The target was a SnoaL-like domain-containing protein from Streptosporangiales.

Target sequence: MATPREIVLAYYDAVDAGDNEALLAMFHPKAVYRRGGYPPIEGADQLRHFYENVRIIAHGSHTVHSAVWQDEHVAARGSFTGVSRDDKDLSAEWADFFVFEDGLIQERTTYFFAPGV

Starting nanobody, numbered sequentially along the chain: QVQLVESGGGLVQPGGSLRLSCAASGFTISDAIMGWYRQAPGKQRELVARFIDEKRTYYADSVKGRFTISGDNAKNTVYLQMNSLKPEDTAVYYCNANVLSSGYKYYATSYWGQGTQVTVSS

Computed backbone of the complex, before any changes:
């Protein structure tokens, strides 16, 4: 049976493959995605719009350095390298927190490693 | 080779019932997120229900309480029991599978059936 941790790993693979139908299937239709630089992305229609029309990445690759799972929570961290639709190199170090409901991603919150205070 | 074959559609009066079947081959349904989607003429395809196992199911608000998704691992088949059908339920119903690979590499691959027509009218 697919565990929450396995679904999160498959989610990153689907994102990297550009398979929007597969990645959207892993979200609860009422899910919320929160990340810096955007207002919260709420529900199936906004999530679809984000991945199909708003996301600036032409292609890229997530490397998951670690992922831990307990109950309905998955925390993952890793790196990303890619190319924007405007042919600019992209890279990031990130952490994601996922909350599951009904076996699907109900919440995703992304934090980027960056200088703060 | 992955295949999904839907069956069980048809014409039914309002208030009636139908049971859709999705027979899967080329993968084991317990290794996938299974789902039913529907598309009415002129509308976007919408999610109806998802099935991971007996304890992890999801239903769209428009069908909750009327539709039940279930799986039979021995037959490698997912079902959608549709009760109290309404004209608004008229659509082509598609089985969907997002198959997670086994072993040490995980990825999602999305597969779709050919669709089965459900028509609810007097």
């Amino acid at each position: 049976m697919a565990t929450p941790r396995e679904i999160v790993l498959a989610y990153y693979d689907a994102v990297d493959a550009g398979d929007n139908e597969a990645l959207l299937a892993m979200f609860h239709p009422k899910a919320v995605y929160r990340r810096g630089g955007y207002p919260p992305i709420e529900g199936a229609d906004q999530l679809r719009h984000f991945y199909e029309n708003v996301r600036i990445i032409a292609h890229g690759s997530h490397t998951v350095h670690s992922a831990v799972w307990q109950d309905e929570h998955v925390a993952a961290r890793g790196s990303f390298t890619g190319v924007s639709r405007d042919d600019k190199d992209l890279s990031a170090e990130w952490a994601d927190f996922f909350v599951f409901e009904d076996g699907l991603i109900q919440e995703r919150t992304t934090y980027f490693f960056a200088p703060g205070v | 080779q992955v295949q999904l074959v839907e069956s069980g559609g048809g014409l039914v009066q309002p208030g009636g019932s139908l049971r859709l079947s999705c027979a899967a081959s080329g993968f084991t349904i317990s290794d996938a997120i299974m789902g039913w989607y529907r598309q009415a003429p002129g509308k976007q395809r919408e999610l109806v229900a998802r099935f991971i196992d007996e304890k992890r199911t999801y239903y769209a608000d428009s069908v909750k309480g009327r539709f039940t998704i279930s799986g039979d691992n021995a037959k490698n088949t997912v079902y959608l029991q549709m009760n109290s059908l309404k004209p608004e339920d008229t659509a082509v119903y598609y089985c969907n599978a997002n198959v997670l690979s086994s072993g040490y590499k995980y990825y999602a691959t999305s597969y779709w059936g050919q669709g089965t027509q459900v028509t609810v009218s007097s």

All structures and effects on binding were computed, and none was measured.

The first design carried L100F in CDR3, where the leucine lay against A2 near the target's N-terminus. Introducing this mutation lowered the binder's predicted affinity. The variant could not be placed reliably on the target, so its contacts were unknown, but a rigid aromatic ring may have been too bulky for the site.

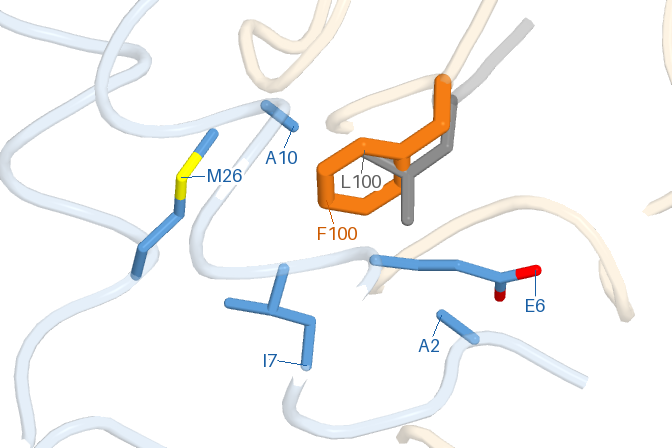
L100F is overlaid on the earlier pose near target A2, I7 and M26, with the old side chain gray, the new one orange and target residues blue. In every panel, a dashed line is a polar contact in that particular model; the description keeps to bonds found in a majority of the models.

D53Y replaced a CDR2 aspartate that rested on target M1. This form of the binder was predicted to grip less tightly. No dependable pose emerged, and the aspartate's contact offered little explanation for the loss.

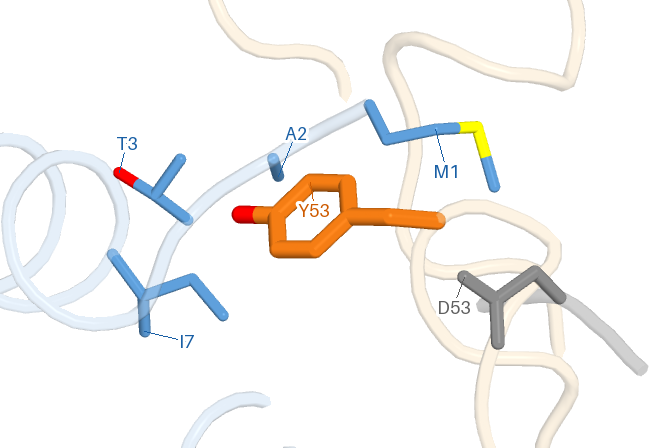
D53Y is overlaid on the earlier pose beside target M1, A2 and T3.

Y58L altered a CDR2 tyrosine that packed against H28 and P29 in a target loop. The mutation was classed as affinity-reducing in the predictions. Its binding geometry was uncertain, although aromatic rings often stack well on proline and histidine, and leucine lacks that flat face.

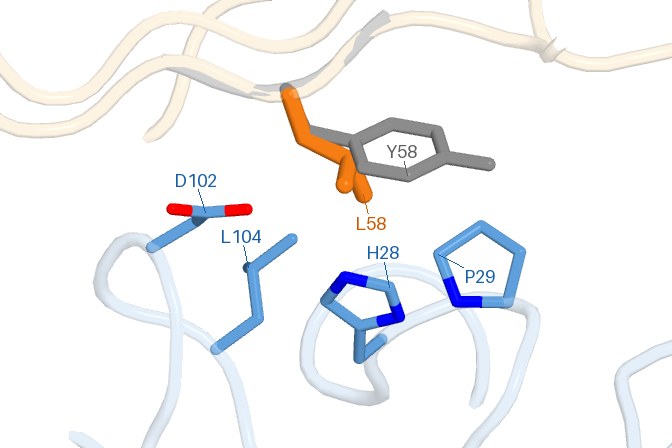
Y58L is overlaid on the earlier pose near target H28 and P29.

R50D reversed the charge of a CDR2 arginine that hydrogen-bonded to the backbone of target A25 and F27 and lay against A25 and L104. It was a setback for predicted binding. No reliable complex was obtained, but a carboxylate would probably be a poor neighbor for backbone carbonyls and nonpolar side chains.

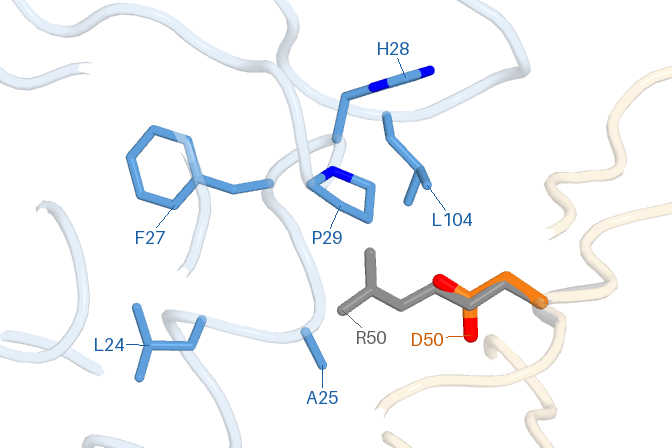
R50D is overlaid on the earlier pose near target A25, F27 and L104.

R56L/Y58V changed two CDR2 residues. Binder R56 hydrogen-bonded to the backbone of target A2 and touched D102 and G103, while Y58 covered target H28 and P29. Introducing the pair reduced predicted affinity and left the pose unresolved. Both a hydrogen-bond donor and an aromatic ring had been removed, and their effects could not be separated.

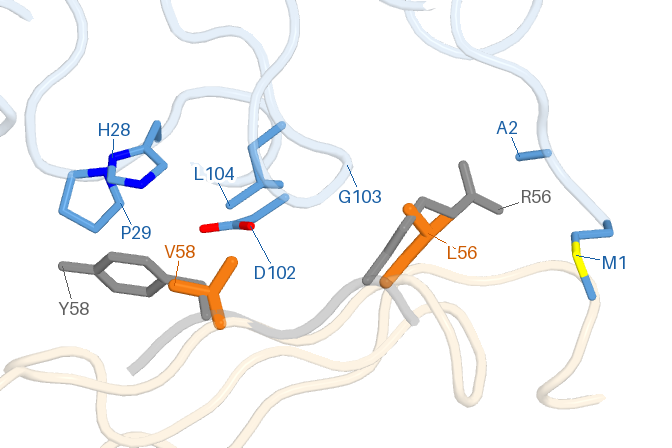
R56L/Y58V is shown with target A2, H28, P29, D102 and G103.

D53L/Y107A combined a change at the contact with target M1 and one in CDR3, where Y107 leaned on target D13 and hydrogen-bonded to it through its own backbone. The double mutant was expected to hold the target less tightly, and it had no credible pose. Alanine would offer D13 little side-chain contact, but either mutation could have been responsible.

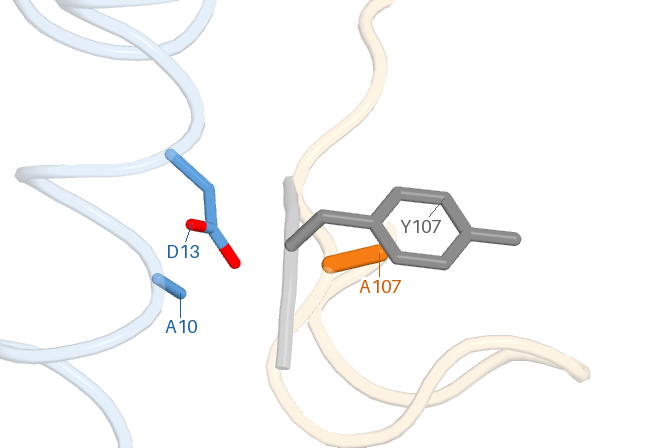
Y107A is shown with target A10 and D13.

Y107K placed lysine at the same CDR3 position, where tyrosine had made side-chain and backbone contact with target D13. The calculations marked it as affinity-enhancing. K107 still lay against D13, although the backbone hydrogen bond was gone. A positive charge near this acidic helix residue plausibly helped, even though no salt bridge was modelled. This design became the incumbent, the best so far and the basis for further mutations.

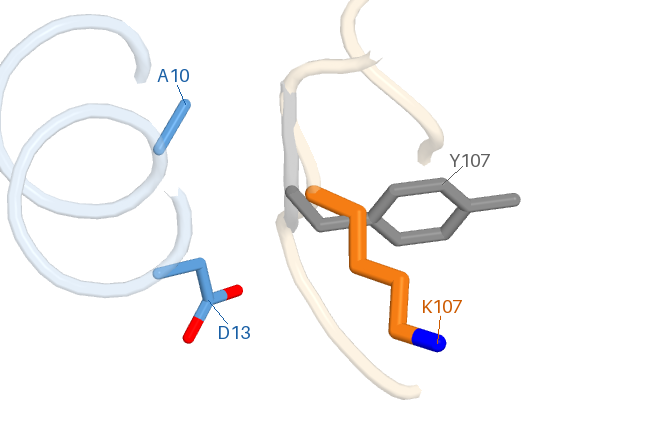
Y107K is shown with target A10 and D13.

L100Y was made in the incumbent, whose CDR3 leucine only grazed target A2, I7, A10 and M26. It proved a heavy loss for predicted binding, with no trustworthy pose. Together with L100F, this suggested that the nonpolar patch suited leucine better than an aromatic ring, however light the existing contact appeared.

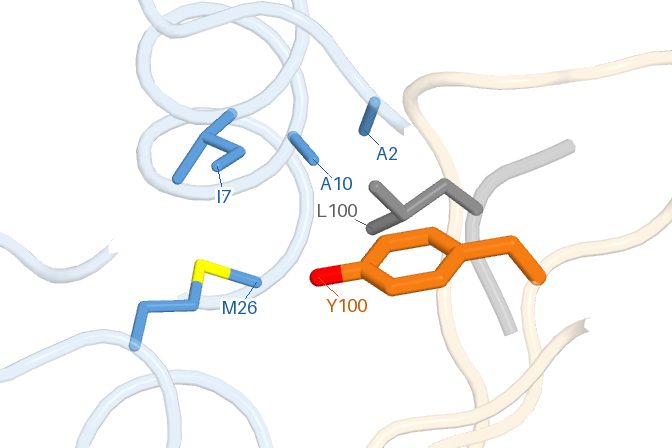
L100Y is shown among target A2, I7, A10 and M26.

I52H changed a CDR2 isoleucine that sat against G103 in a target loop. Introducing histidine sharply lowered predicted affinity, and the binder's position became uncertain. Glycine allows a neighbor to approach the backbone closely, and a polar ring may have fitted there less well than a branched aliphatic side chain.

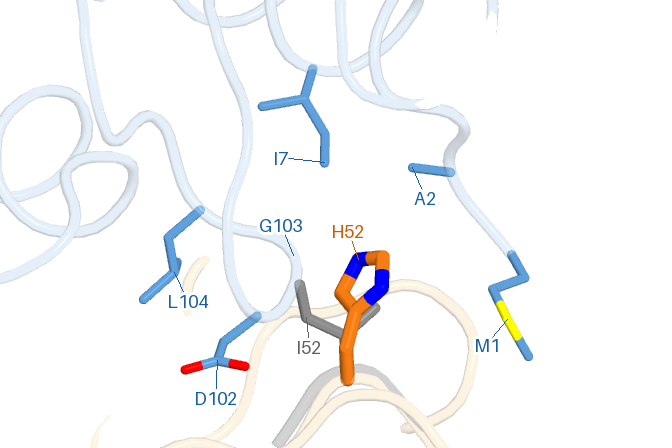
I52H is shown near target D102, G103 and L104.

R56Y/N98Y replaced the arginine that bonded to the backbone of target A2 and bordered D102 and G103, along with a CDR3 asparagine that touched target A25. This form was predicted to grip far less tightly. Without a reliable pose, the loss could not be assigned to either tyrosine.

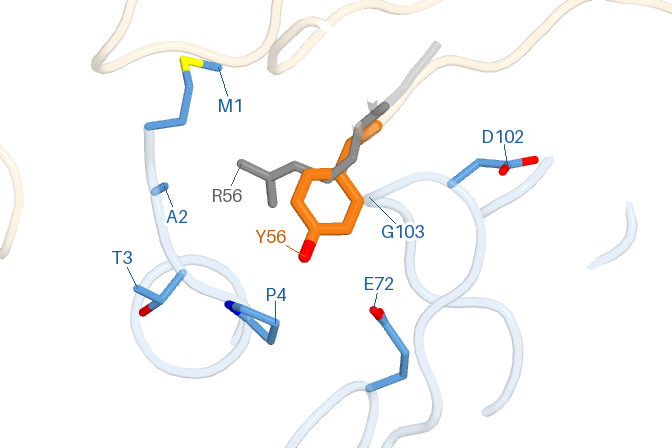
R56Y is shown near target A2, D102 and G103.

R56Y was then tested alone, against the same contacts with target A2, D102 and G103. It was computed to be strongly affinity-reducing and gave no convincing pose, so this mutation was enough to cause a large loss. Tyrosine, like leucine earlier, presumably could not reproduce arginine's reach to the A2 backbone or its positive charge near D102.

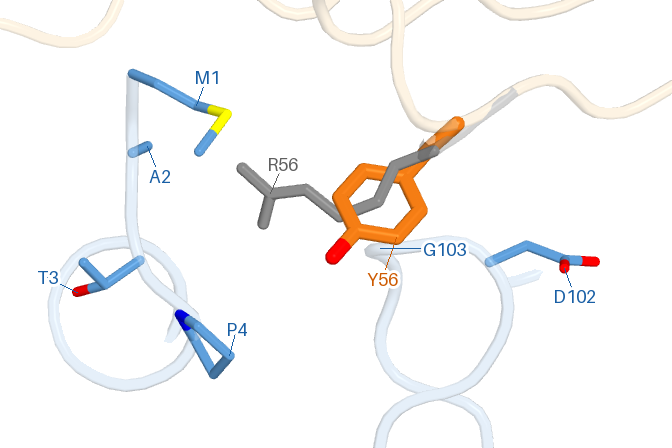
R56Y is shown with target M1, A2, D102 and G103.

R50P/Y58W altered the arginine that bonded to the backbone of target A25 and F27, together with the tyrosine on target H28 and P29. The pair was highly unfavorable for predicted binding, and no pose could be trusted. Proline may have distorted the binder's strand, or tryptophan may have been too large, but neither was tested alone.

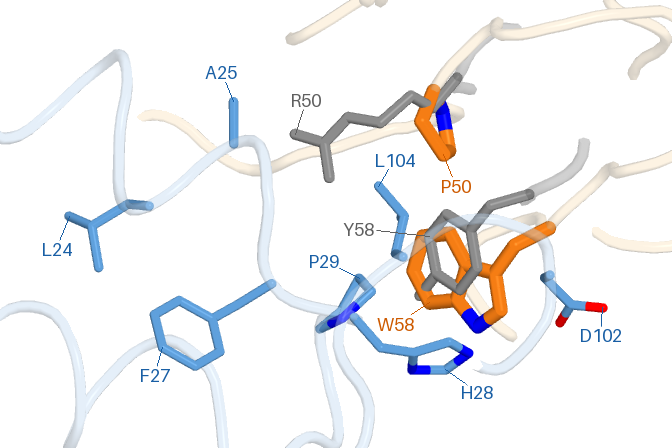
R50P/Y58W is shown with target A25, F27, H28, P29 and L104.

S110R lengthened a CDR3 serine that touched E21 and A22 on a target helix. Introducing arginine greatly reduced predicted affinity and left no well-defined complex. The old contacts did not explain this, since target E21 and nearby D19 might have been expected to welcome a positive charge.

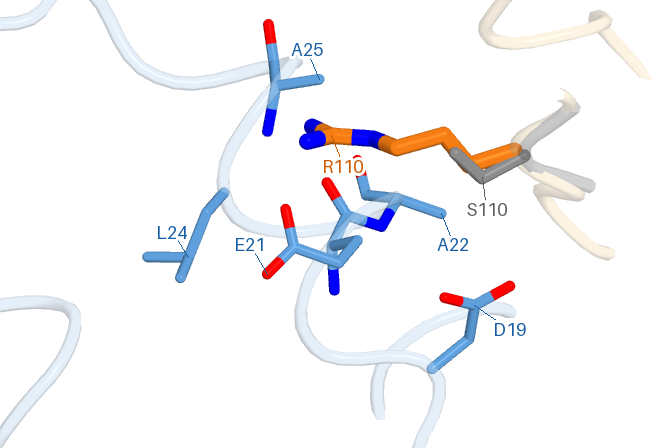
S110R is overlaid on the earlier pose near target D19, E21 and A22.

Y58G removed the side chain that covered target H28 and P29. The glycine form was predicted to bind much less tightly, and its placement was unreliable. Loss of the ring's packing surface was a likely cause, in line with Y58L, and added backbone flexibility may have contributed.

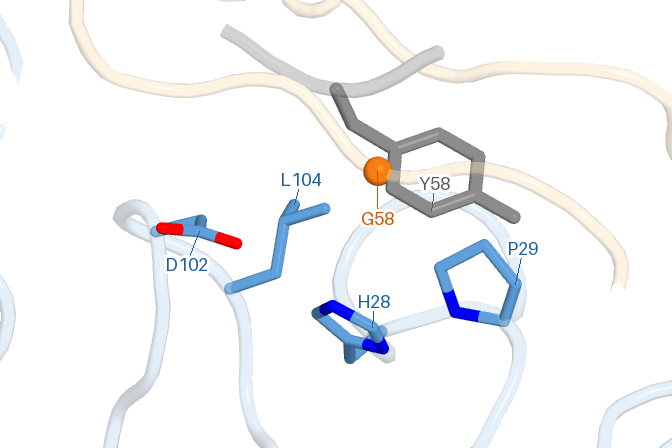
Y58G is shown with target H28, P29, D102 and L104.

I52P returned to the isoleucine resting on target G103. The predictions classed it as strongly affinity-reducing, with no settled pose. As with histidine, the isoleucine's close fit was probably lost, and proline may also have bent CDR2.

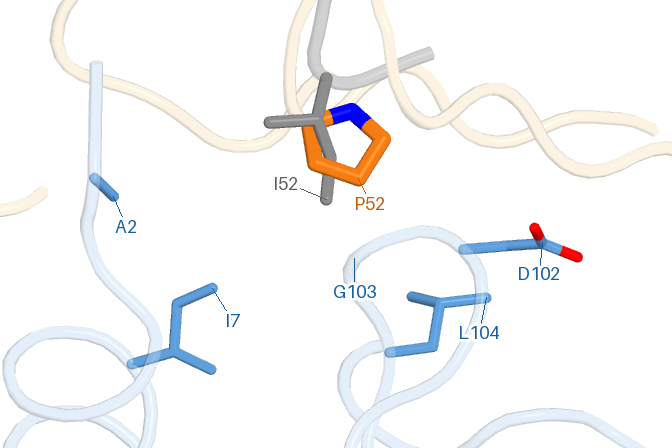
I52P is shown near target D102, G103 and L104.

R50N/S110F shortened the arginine that engaged target A25, F27 and L104 and enlarged the serine beside target E21 and A22. The pair was a major gain for predicted binding and became the incumbent. N50 gave up the backbone hydrogen bonds and only brushed target L104, while F110 lay across target E21, A22 and A25. Elsewhere, binder S30 formed a backbone-to-backbone hydrogen bond with target A2, binder D31 bonded to the backbone of target M1, and binder Y58 reached target L104. Binder I33 and D53 lost their contacts with target M26 and M1, respectively. The phenyl ring plausibly suited the flat, alanine-rich helix face, and the shorter N50 may have let the binder settle differently, but neither mutation could be credited alone.

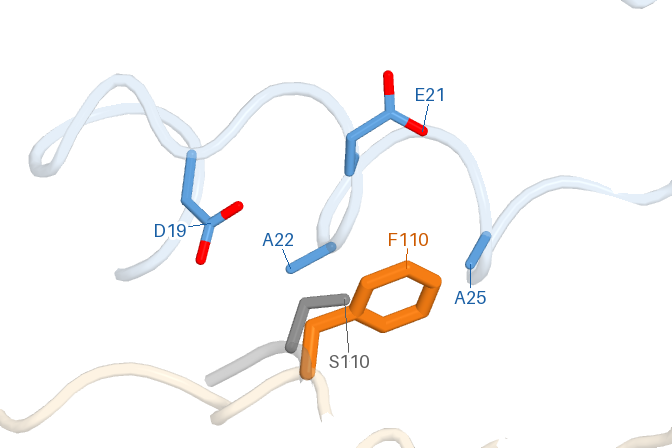
S110F is shown with target D19, E21, A22 and A25.

N98Y was made in the new incumbent, where the asparagine touched target A22 and hydrogen-bonded to its backbone. Introducing tyrosine cut predicted affinity steeply. No dependable pose was found, but the larger residue probably broke that bond and crowded the helix. The result suggested that both mutations in R56Y/N98Y had been unfavorable, although the backgrounds differed.

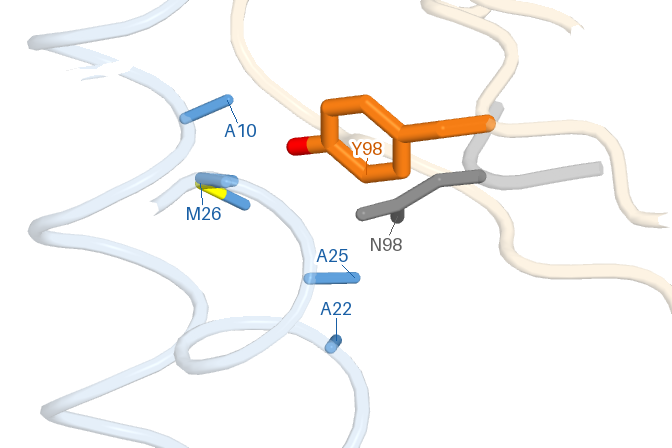
N98Y is shown near target A22, A25 and M26.

Y106P replaced a CDR3 tyrosine that by then made only glancing contact with target D13. The proline form was predicted to grip more tightly and became the incumbent. P106 fitted against E6, L9 and A10 on the target's first helix, and binder K107 regained its packing on target D13, while the bond between binder S30 and target A2 was lost. The compact ring probably matched this shallow surface and may have stiffened CDR3 in a suitable shape.

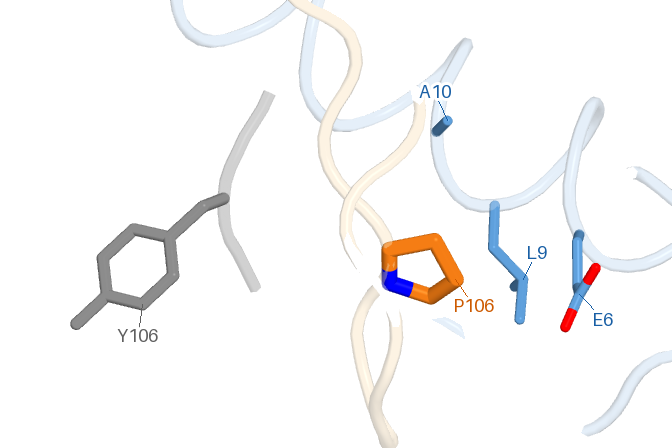
Y106P is shown with target E6, L9 and A10, with the old binder overlaid on the new pose.

The best design overall carried R50N/Y106P/Y107K/S110F. It was predicted to bind far better than the starting nanobody, although its modelled interface was only moderately certain.

Final sequence: QVQLVESGGGLVQPGGSLRLSCAASGFTISDAIMGWYRQAPGKQRELVANFIDEKRTYYADSVKGRFTISGDNAKNTVYLQMNSLKPEDTAVYYCNANVLSSGYKPKATFYWGQGTQVTVSS

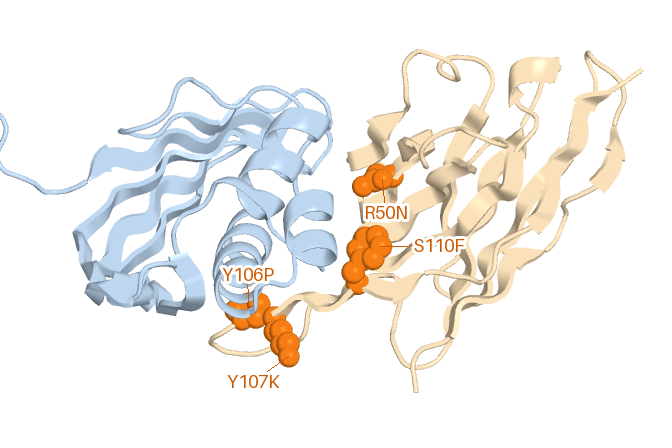
The final complex is shown with the target pale blue, the binder pale orange and the mutated side chains as orange spheres.

The predictions favored a binder whose CDR3 covered two target helices with closely fitting side chains. The first helix took a compact proline at binder position 106 against E6, L9 and A10, and a lysine at 107 beside D13. An aliphatic leucine at binder position 100 met target A2 and I7. The second helix took a small polar asparagine at 98, bonded to the A22 backbone, and a phenylalanine at 110 across E21, A22 and A25, the latter favored in combination with asparagine at 50.

On the target's loops, the predictions favored retaining binder I52 against G103, R56 for its hydrogen bond to the A2 backbone, and the aromatic Y58 over H28, P29 and the strand residue L104. Binder I33 on target L104, binder L47 on target P29 and the salt bridge from binder D61 to target K30 persisted but were not tested. The predictions disfavored aromatic residues at binder positions 53, 56, 98 and 100, histidine or proline at 52, leucine or glycine at 58, aspartate at 50 and arginine at 110. An acidic neighbor on the target was therefore not enough to justify adding a positive charge.